# A nanobody against ribonuclease P protein component 2

A tryptophan sits among lysine and arginine side chains on a helix of ribonuclease P protein component 2, the target here. Every structure and outcome below is computed, with binding predicted from a modelled interface rather than measured.

Target sequence: MMDKIKTLPSSYREKKRYIIFKIISDEPVSFEELVKAVWRSSINLLGILGVAKTNLRVFPELYDAKKKIFVVRCLPKDVELIRLSVALITEINKKSVCIYSLGVAGTLKSVKTKYYL

Starting nanobody: EVQLQASGGGFVQPGGSLRLSCAASGATFNGLAMGWFRQAPGKEREFVSAIELGGRTTHYYADSVKGRFTISRDNSKNTVYLQMNSLRAEDTATYYCAWLEIRSDGTLAIYWGQGTQVTVSS

Predicted starting complex, target first:
């Protein structure tokens, strides 16, 4: 039996951070274009294995094309690197963009409460 | 689900060359990259090379193989090749093809092919 250890504190093994971003662009950006750009920029910065270890996720259900906001999950140790990787995106599918972080939270509930309602 | 078929391994003397290939089939719509990892007995699996799938083609190499290995892909297929030149004993390992894609929930998936053995020995 591989020892699936439950000895780690719950907060340690379940800890995540959620970064909310704002997109500034003159042209619409689809979620598909956005998610690929985020992953590619993060891979360019961190390498393929490096980005896989960040627990990176871009939430399709939280992409708001009207408010031009989206949410990214990662581990606490990677927040600043993921912020940088997203900030380095200046063009998506030949459309000029500027993307900046609005904040960081420890739960999706907190993000939704502060930025979506 | 994507399926990967890798081939081209074998036995070669130091300084020799081998060419690995890997074909992806099945659900390949969301592919981000394909690449190669290797694992020697008693060691952890390590990154070798990768190539992005898409219009712009970016090539990635581990420092240990830069200048000796070249990754490429067939423009019309989800098939990648790893040309391995100037092989050394330390390149001996099982080589695994990998497929990277973005799942519909916004996470990364890595799919592994069957390993192909590369043995470099005099």
């Amino acid at each position: 039996m591989m020892d699936k250890i439950k000895t780690l504190p719950s907060s340690y093994r379940e800890k995540k951070r959620y970064i909310i971003f704002k997109i500034i662009s003159d042209e619409p950006v689809s979620f598909e274009e956005l998610v690929k750009a985020v992953w590619r920029s993060s891979i360019n910065l961190l390498g393929i294995l490096g980005v896989a270890k960040t627990n990176l996720r871009v939430f399709p259900e939280l992409y708001d094309a009207k408010k031009k906001i989206f949410v990214v999950r990662c581990l606490p140790k990677d927040v600043e690197l993921i912020r940088l990787s997203v900030a380095l995106i200046t063009e998506i599918n030949k459309k000029s963009v500027c993307i900046y972080s609005l904040g960081v939270a420890g739960t999706l509930k907190s993000v939704k409460t502060k930025y979506y309602l | 689900e994507v399926q990967l078929q890798a081939s081209g391994g074998g036995f070669v003397q130091p300084g020799g060359s081998l060419r690995l290939s890997c074909a992806a089939s099945g659900a390949t719509f969301n592919g981000l990259a394909m690449g190669w990892f290797r694992q020697a007995p008693g060691k952890e699996r390590e990154f070798v090379s990768a190539i992005e799938l898409g219009g712009r083609t970016t090539h990635y190499y581990a420092d240990s193989v830069k200048g000796r290995f070249t990754i490429s892909r067939d423009n019309s297929k989800n098939t990648v090749y790893l040309q391995m030149n100037s092989l050394r004993a330390e390149d001996t390992a099982t080589y695994y093809c990998a497929w990277l894609e973005i799942r519909s929930d916004g996470t990364l998936a890595i799919y592994w092919g069957q390993g192909t053995q590369v043995t470099v020995s005099s």

Numbering runs sequentially along each chain, not by an antibody scheme. Mutations always belong to the binder. Each design is built on and compared with the working design, the best so far.

Initially, the binder's CDR1 and CDR2 loops meet target R40, its framework touches target N44, I48 and L49, and its CDR3 reaches from target W39 to the strand bearing R57 and V58.

## L32→Y, I102→A, L108→I

What follows from L32→Y in CDR1 with I102→A and L108→I in CDR3?

Prediction: The design comes out behind, with no reliable pose. Binder L32 packs against target R40, I102 against target V35, K36 and W39, and L108 against target W39. Reshaping all three may spoil the fit to this helix.

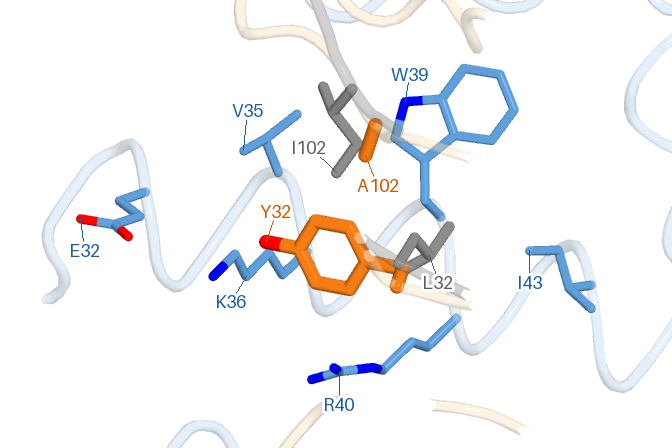
L32→Y and I102→A are overlaid on the earlier pose near target K36, W39 and R40, with old side chains gray, new ones orange and target residues blue. The close-ups each come from a single predicted structure, whose polar contacts are dashed; the text goes by what most predictions agree on, which may be fewer bonds.

## L108→W

How does L108→W fare alone?

Prediction: Computed binding goes down, and the pose is uncertain. Binder L108 rests on target W39, where a bulky indole probably fits less well than leucine.

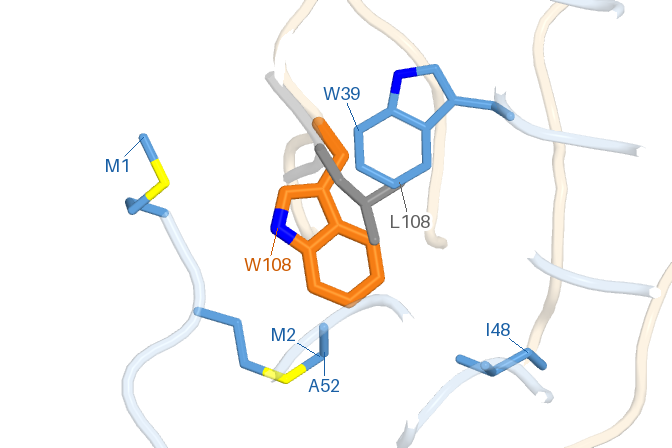
L108→W is shown with target W39 and I48.

## L32→M, S104→T, G106→I

What about L32→M with S104→T and G106→I in CDR3?

Prediction: The set is expected to impair binding, and no dependable pose emerges. Binder L32 lies on target R40, S104 grazes target P60, and G106 hydrogen-bonds backbone to backbone with target V58. A branched side chain could obstruct that close approach, though no mutation is isolated.

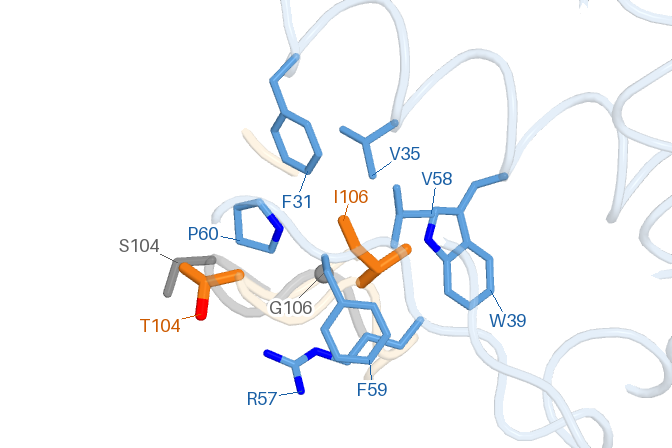
G106→I and S104→T are overlaid on the earlier pose near target F31, V58 and P60.

## L100→S, G106→S, T107→A

How does CDR3 take L100→S, G106→S and T107→A?

Prediction: This design falls behind and lacks a trustworthy pose. The mutations trim side chains that pack on target I48 (binder L100) and R57 (binder T107), and replace the glycine paired with target V58. Any of these could be costly.

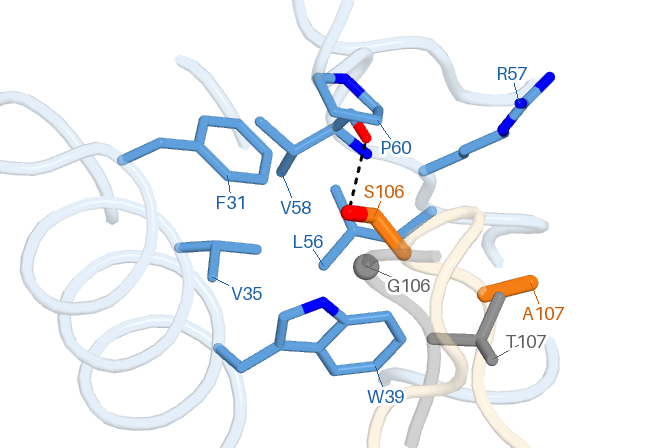
G106→S and T107→A are shown with target W39, R57 and V58.

## E52→D, I102→T, Y111→K

What happens with E52→D in CDR2 plus I102→T and Y111→K in CDR3?

Prediction: Computed binding goes up sharply, and this becomes the working design. The shorter binder D52 keeps the salt bridge to target R40. Binder T102 still packs on target V35 and W39 but leaves K36, while position 111 has no steady contact before or after. Framework F37 loses target L49. These contacts do not explain so large a gain.

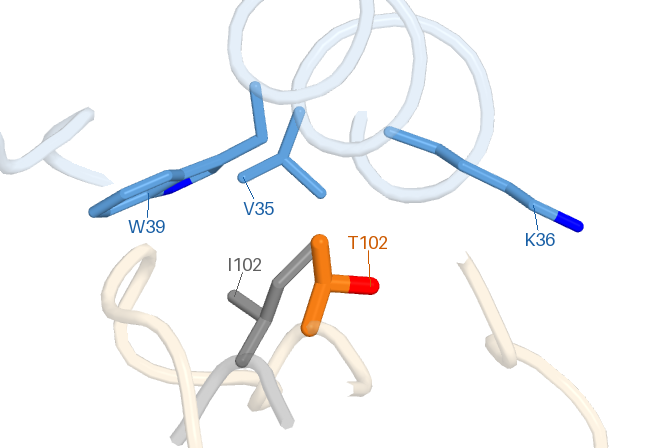
I102→T is shown with target V35, K36 and W39.

## G31→A, L32→Y, D105→S

What do G31→A and L32→Y in CDR1 do alongside D105→S in CDR3?

Prediction: The design comes out far behind, in a different pose. Binder residue 32 leaves target K36, W39 and R40 for T90. Residue 31 loses its light touch on target K36 and R40, and residue 105 its hydrogen bond to target R57, which involved backbone. The original fit seems disrupted.

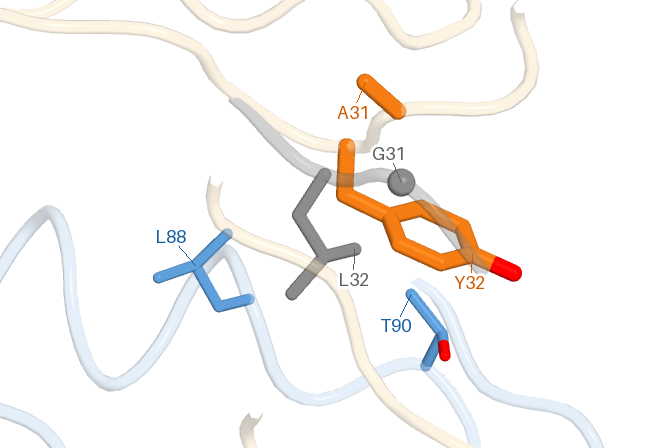
L32→Y and G31→A are shown near target L88 and T90, with the old binder overlaid on the new pose.

## G31→P, T58→P

What is the effect of G31→P with T58→P in CDR2?

Prediction: Computed binding drops. Binder P31 no longer brushes target K36 and R40, and P58 loses threonine's hydrogen bond to target N44, although T102 gains packing on target K36. Proline lacks a hydroxyl and restricts the backbone, and either could matter.

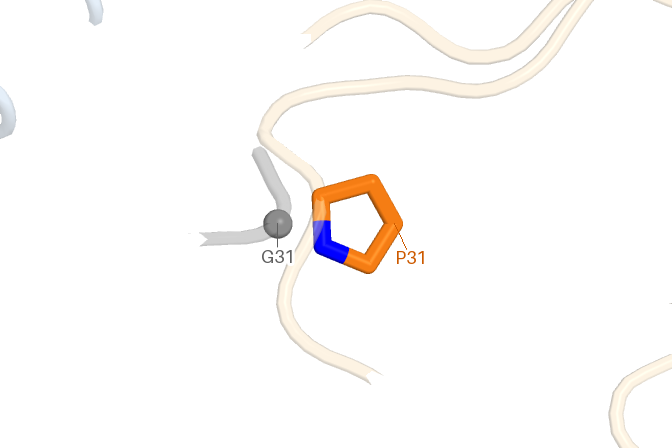
G31→P is shown, with no target residue near enough to draw.

## T102→V, T107→S

How do T102→V and T107→S compare?

Prediction: The pair is expected to impair binding greatly. Binder V102 retains target V35 and W39, but S107 only skims target R57, where threonine packed. Binder L32 loses packing on target R40 as D52 gains it. Either the missing hydroxyl at 102 or the missing methyl at 107 might be responsible.

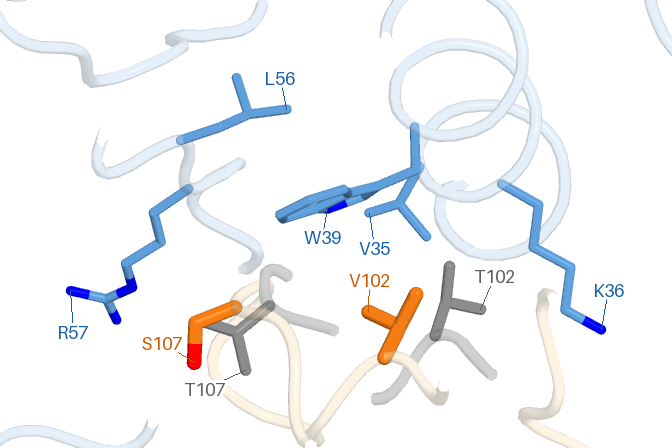
T102→V and T107→S are shown with target V35, W39 and R57.

## L32→Y

What does L32→Y do by itself?

Prediction: Computed binding falls steeply, leaving no credible pose. Binder L32 nestles against target K36, W39 and R40, and a rigid ring probably cannot fit among them. This may also account for the earlier losses involving Y32.

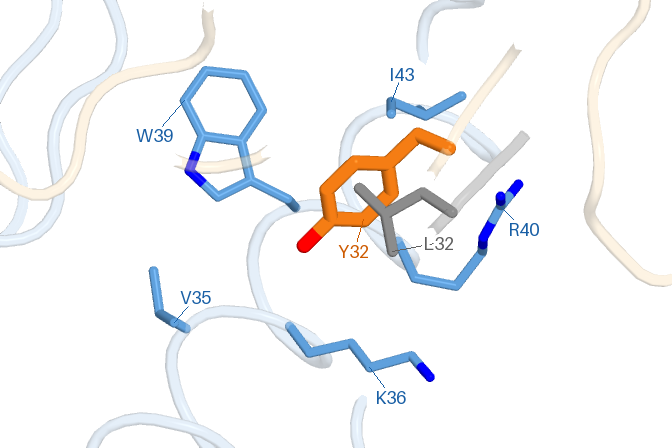
L32→Y is shown with target K36, W39 and R40.

## T107→E

What comes of T107→E, beside target R57?

Prediction: The design comes out behind. Binder E107 keeps the packing on target R57 and adds a salt bridge to target R73, while G31 gains a backbone hydrogen bond to target R40. However, binder L32 loses target K36 and framework F47 loses target L49. An exposed ion pair may not repay that lost packing.

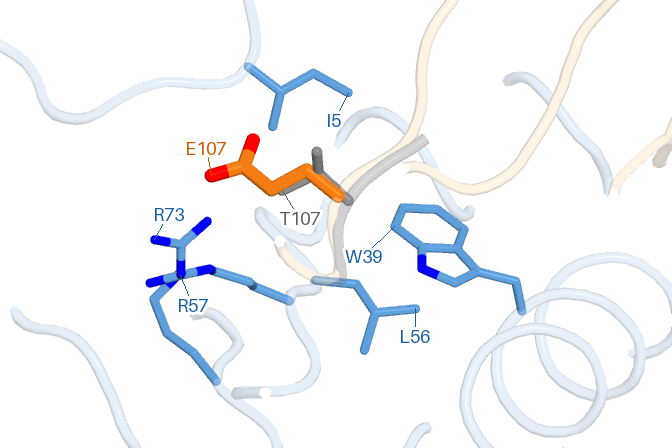
T107→E is shown with target R57 and R73.

## L100→F, T107→Y

What about L100→F with T107→Y?

Prediction: This pair comes out ahead and joins the working design. Binder F100 packs on target I48, as leucine did. Binder Y107 keeps the packing on target R57 and adds a hydrogen bond to target R73. Aromatic rings suit both aliphatic surfaces and arginine, so either mutation could supply the gain.

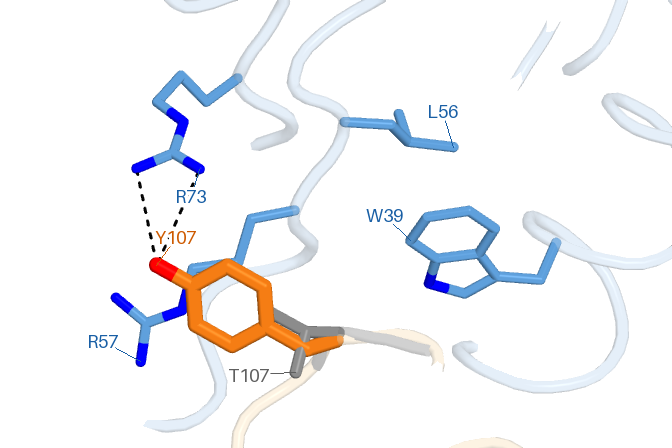
T107→Y is shown with target R57 and R73.

## A50→M, S104→Y, G106→L

What follows from A50→M in CDR2 with S104→Y and G106→L?

Prediction: Computed binding goes down heavily, and the pose is unresolved. Binder A50 lightly touches target I48, S104 grazes target F31 and P60, and G106 hydrogen-bonds through its backbone to target W39 and V58. Enlarging all three plausibly causes crowding.

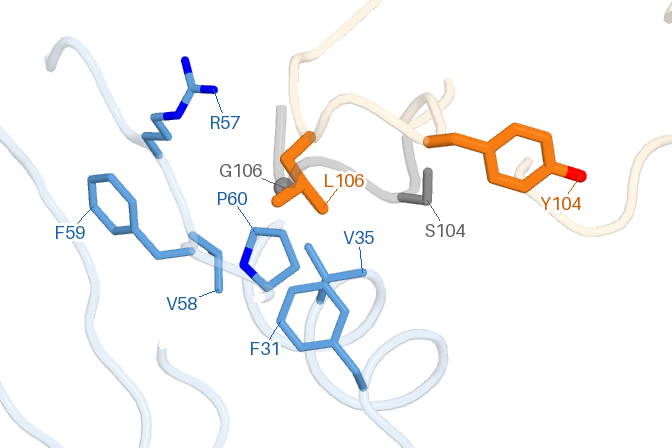
G106→L and S104→Y are shown with target F31, V58 and P60.

## L32→M

How does L32→M fare alone?

Prediction: It is expected to improve binding and enters the working design. Binder M32 keeps target K36 and R40, trades W39 for I43, and adds a backbone hydrogen bond to R40. Nearby, binder F29 gains packing on target K36. An unbranched, flexible side chain seems to settle better along the helix, suggesting that its companion mutations caused the earlier loss with M32.

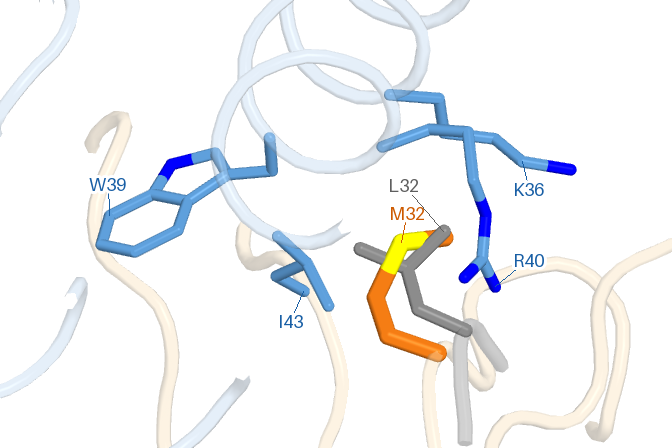
L32→M is shown with target K36, W39, R40 and I43.

## D52→E, L108→I

What happens with D52→E and L108→I?

Prediction: The design lands far behind, without a convincing pose. Binder D52 now only brushes target R40 and I43, while L108 packs on target W39. Extra length at 52 or branching nearer the backbone at 108 could disturb the fit.

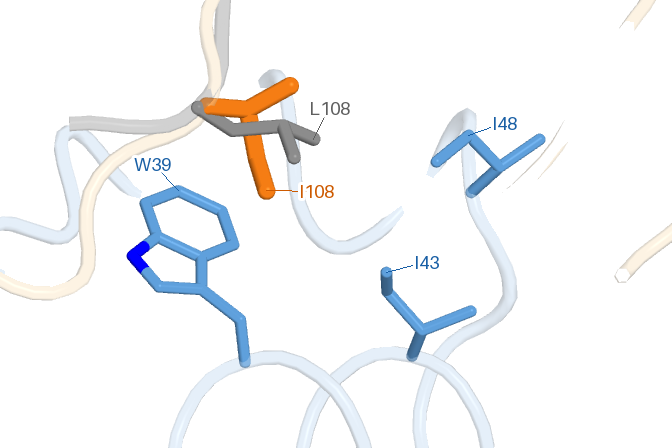
L108→I is overlaid on the earlier pose near target W39, I43 and I48.

## F29→D, D52→N, L108→F

What does F29→D in CDR1 do with D52→N and L108→F?

Prediction: Computed binding declines sharply. Binder D29 keeps a backbone hydrogen bond to target K36 and adds a salt bridge, but loses phenylalanine's packing on target E32 and K36. Binder N52 just grazes target N44, and F108 packs on target W39 and I43. Binder N30 loses its hydrogen bond to target E32, and M32 its bond to target R40 and packing on I43. CDR1 appears to loosen.

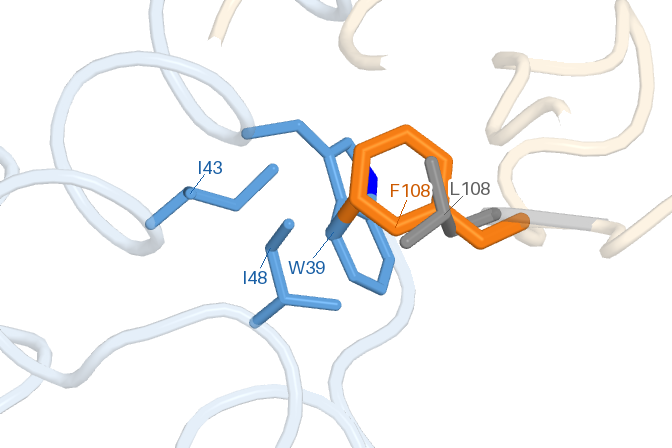
L108→F is shown with target W39, I43 and I48.

## F29→N, L108→I

How do F29→N and L108→I fare?

Prediction: Together they are expected to impair binding severely. Binder I108 still packs on target W39, and framework Y60 gains target I43, but N29 retains only the backbone bond to target K36. Binder N30 and M32 again lose their hydrogen bonds, hinting that the ring at 29 steadies CDR1.

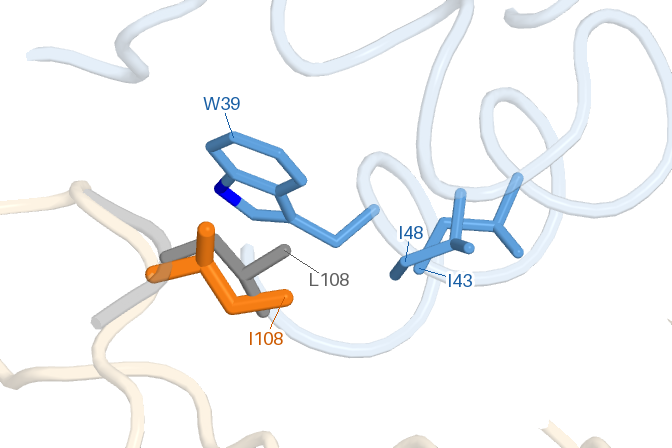
L108→I is shown with target W39, I43 and I48.

## F29→E, M32→L, T102→L

What about F29→E, M32→L and T102→L?

Prediction: This design trails by a wide margin, with no reliable pose. It removes the ring lying on target E32 and K36, reverses the favorable methionine mutation, and enlarges the side chain against target W39. Their separate costs are unknown.

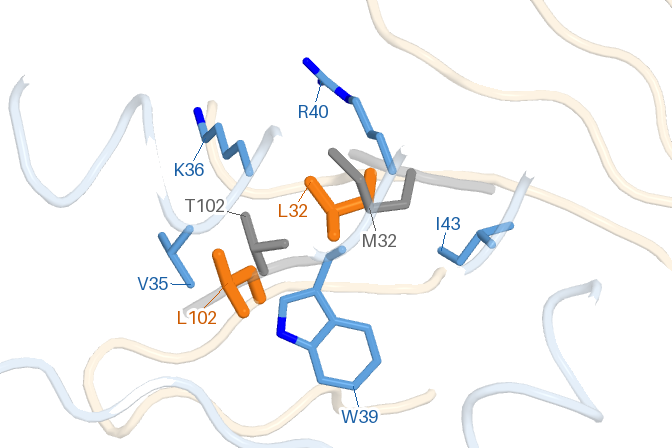
M32→L and T102→L are shown with target K36, W39 and R40.

## L53→Y, Y107→V

What comes of L53→Y in CDR2 with Y107→V?

Prediction: Computed binding goes far down, and the pose is uncertain. Binder L53 only skims target R40, whereas Y107 packs on target R57. Valine may cover that arginine poorly, or tyrosine may crowd position 53.

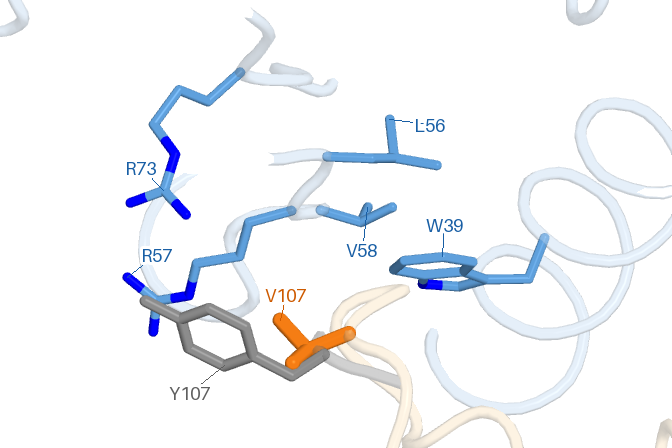
Y107→V is overlaid on the earlier pose near target R57 and R73.

## G31→Y, S104→G

What is the effect of G31→Y with S104→G?

Prediction: The design comes out far behind. Binder Y31 loses glycine's slight contact with target R40, while G104 grazes target F31 and P60 as serine did. Binder D52 gains a salt bridge to target R40, and Y60 gains contacts with target I43 and N44. Yet binder F29 loses packing on target K36, and N30 and M32 lose their hydrogen bonds, so CDR1 may need the glycine's flexibility.

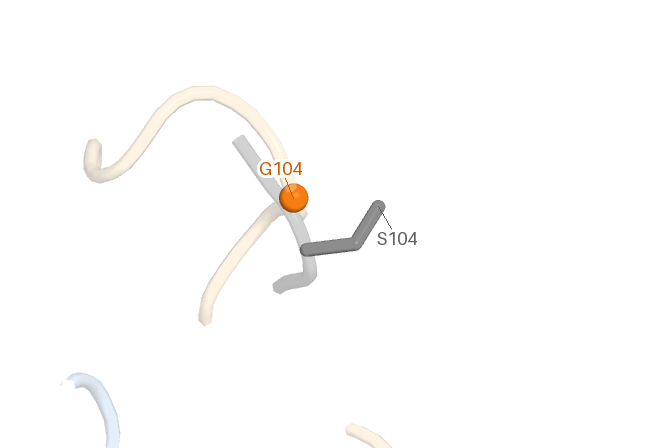
S104→G is shown, with no target residue near enough to draw.

## What this target wants

The best design carries L32→M, E52→D, L100→F, I102→T, T107→Y and Y111→K. It comes out far ahead of the start in the prediction, with a confidently modelled interface.

Final sequence: EVQLQASGGGFVQPGGSLRLSCAASGATFNGMAMGWFRQAPGKEREFVSAIDLGGRTTHYYADSVKGRFTISRDNSKNTVYLQMNSLRAEDTATYYCAWFETRSDGYLAIKWGQGTQVTVSS

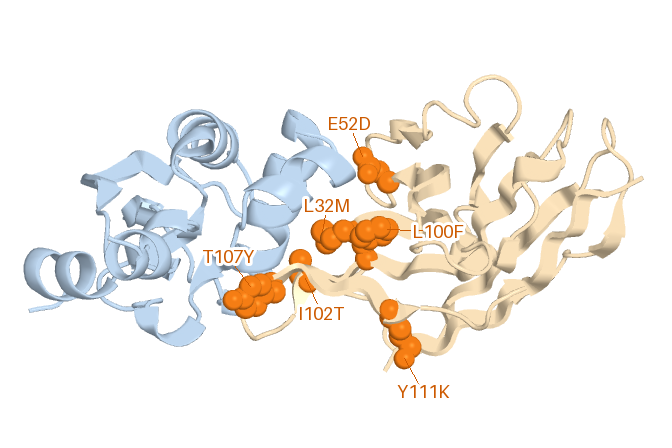
The final complex shows the target in pale blue, the binder in pale orange and the mutated side chains as orange spheres.

Along target E32, K36, R40 and I43, the predictions favor a CDR1 with aromatic F29, hydrogen-bonding N30, glycine at 31 and flexible, nonpolar M32. Against target W39, they favor the modestly sized binder T102 and L108. At the target strand, they favor backbone hydrogen bonding by binder D105 and G106, with the ring of Y107 on target R57. Binder F47, Y60 and F100 cover the hydrophobic target patch at I48 and L49, while binder R56 bonds to the backbone of target N44. Apart from M32 and L108, these preferences rest on grouped mutations or modelled contacts, as does the short acidic side chain at binder 52.

The predictions disfavor tyrosine at binder 32, tryptophan at 108 and glutamate at 107. Every design replacing binder F29, G31 or G106 also falls behind, though always with other mutations present. Despite the target's many basic residues, they favor keeping close packing over trading it for a new salt bridge.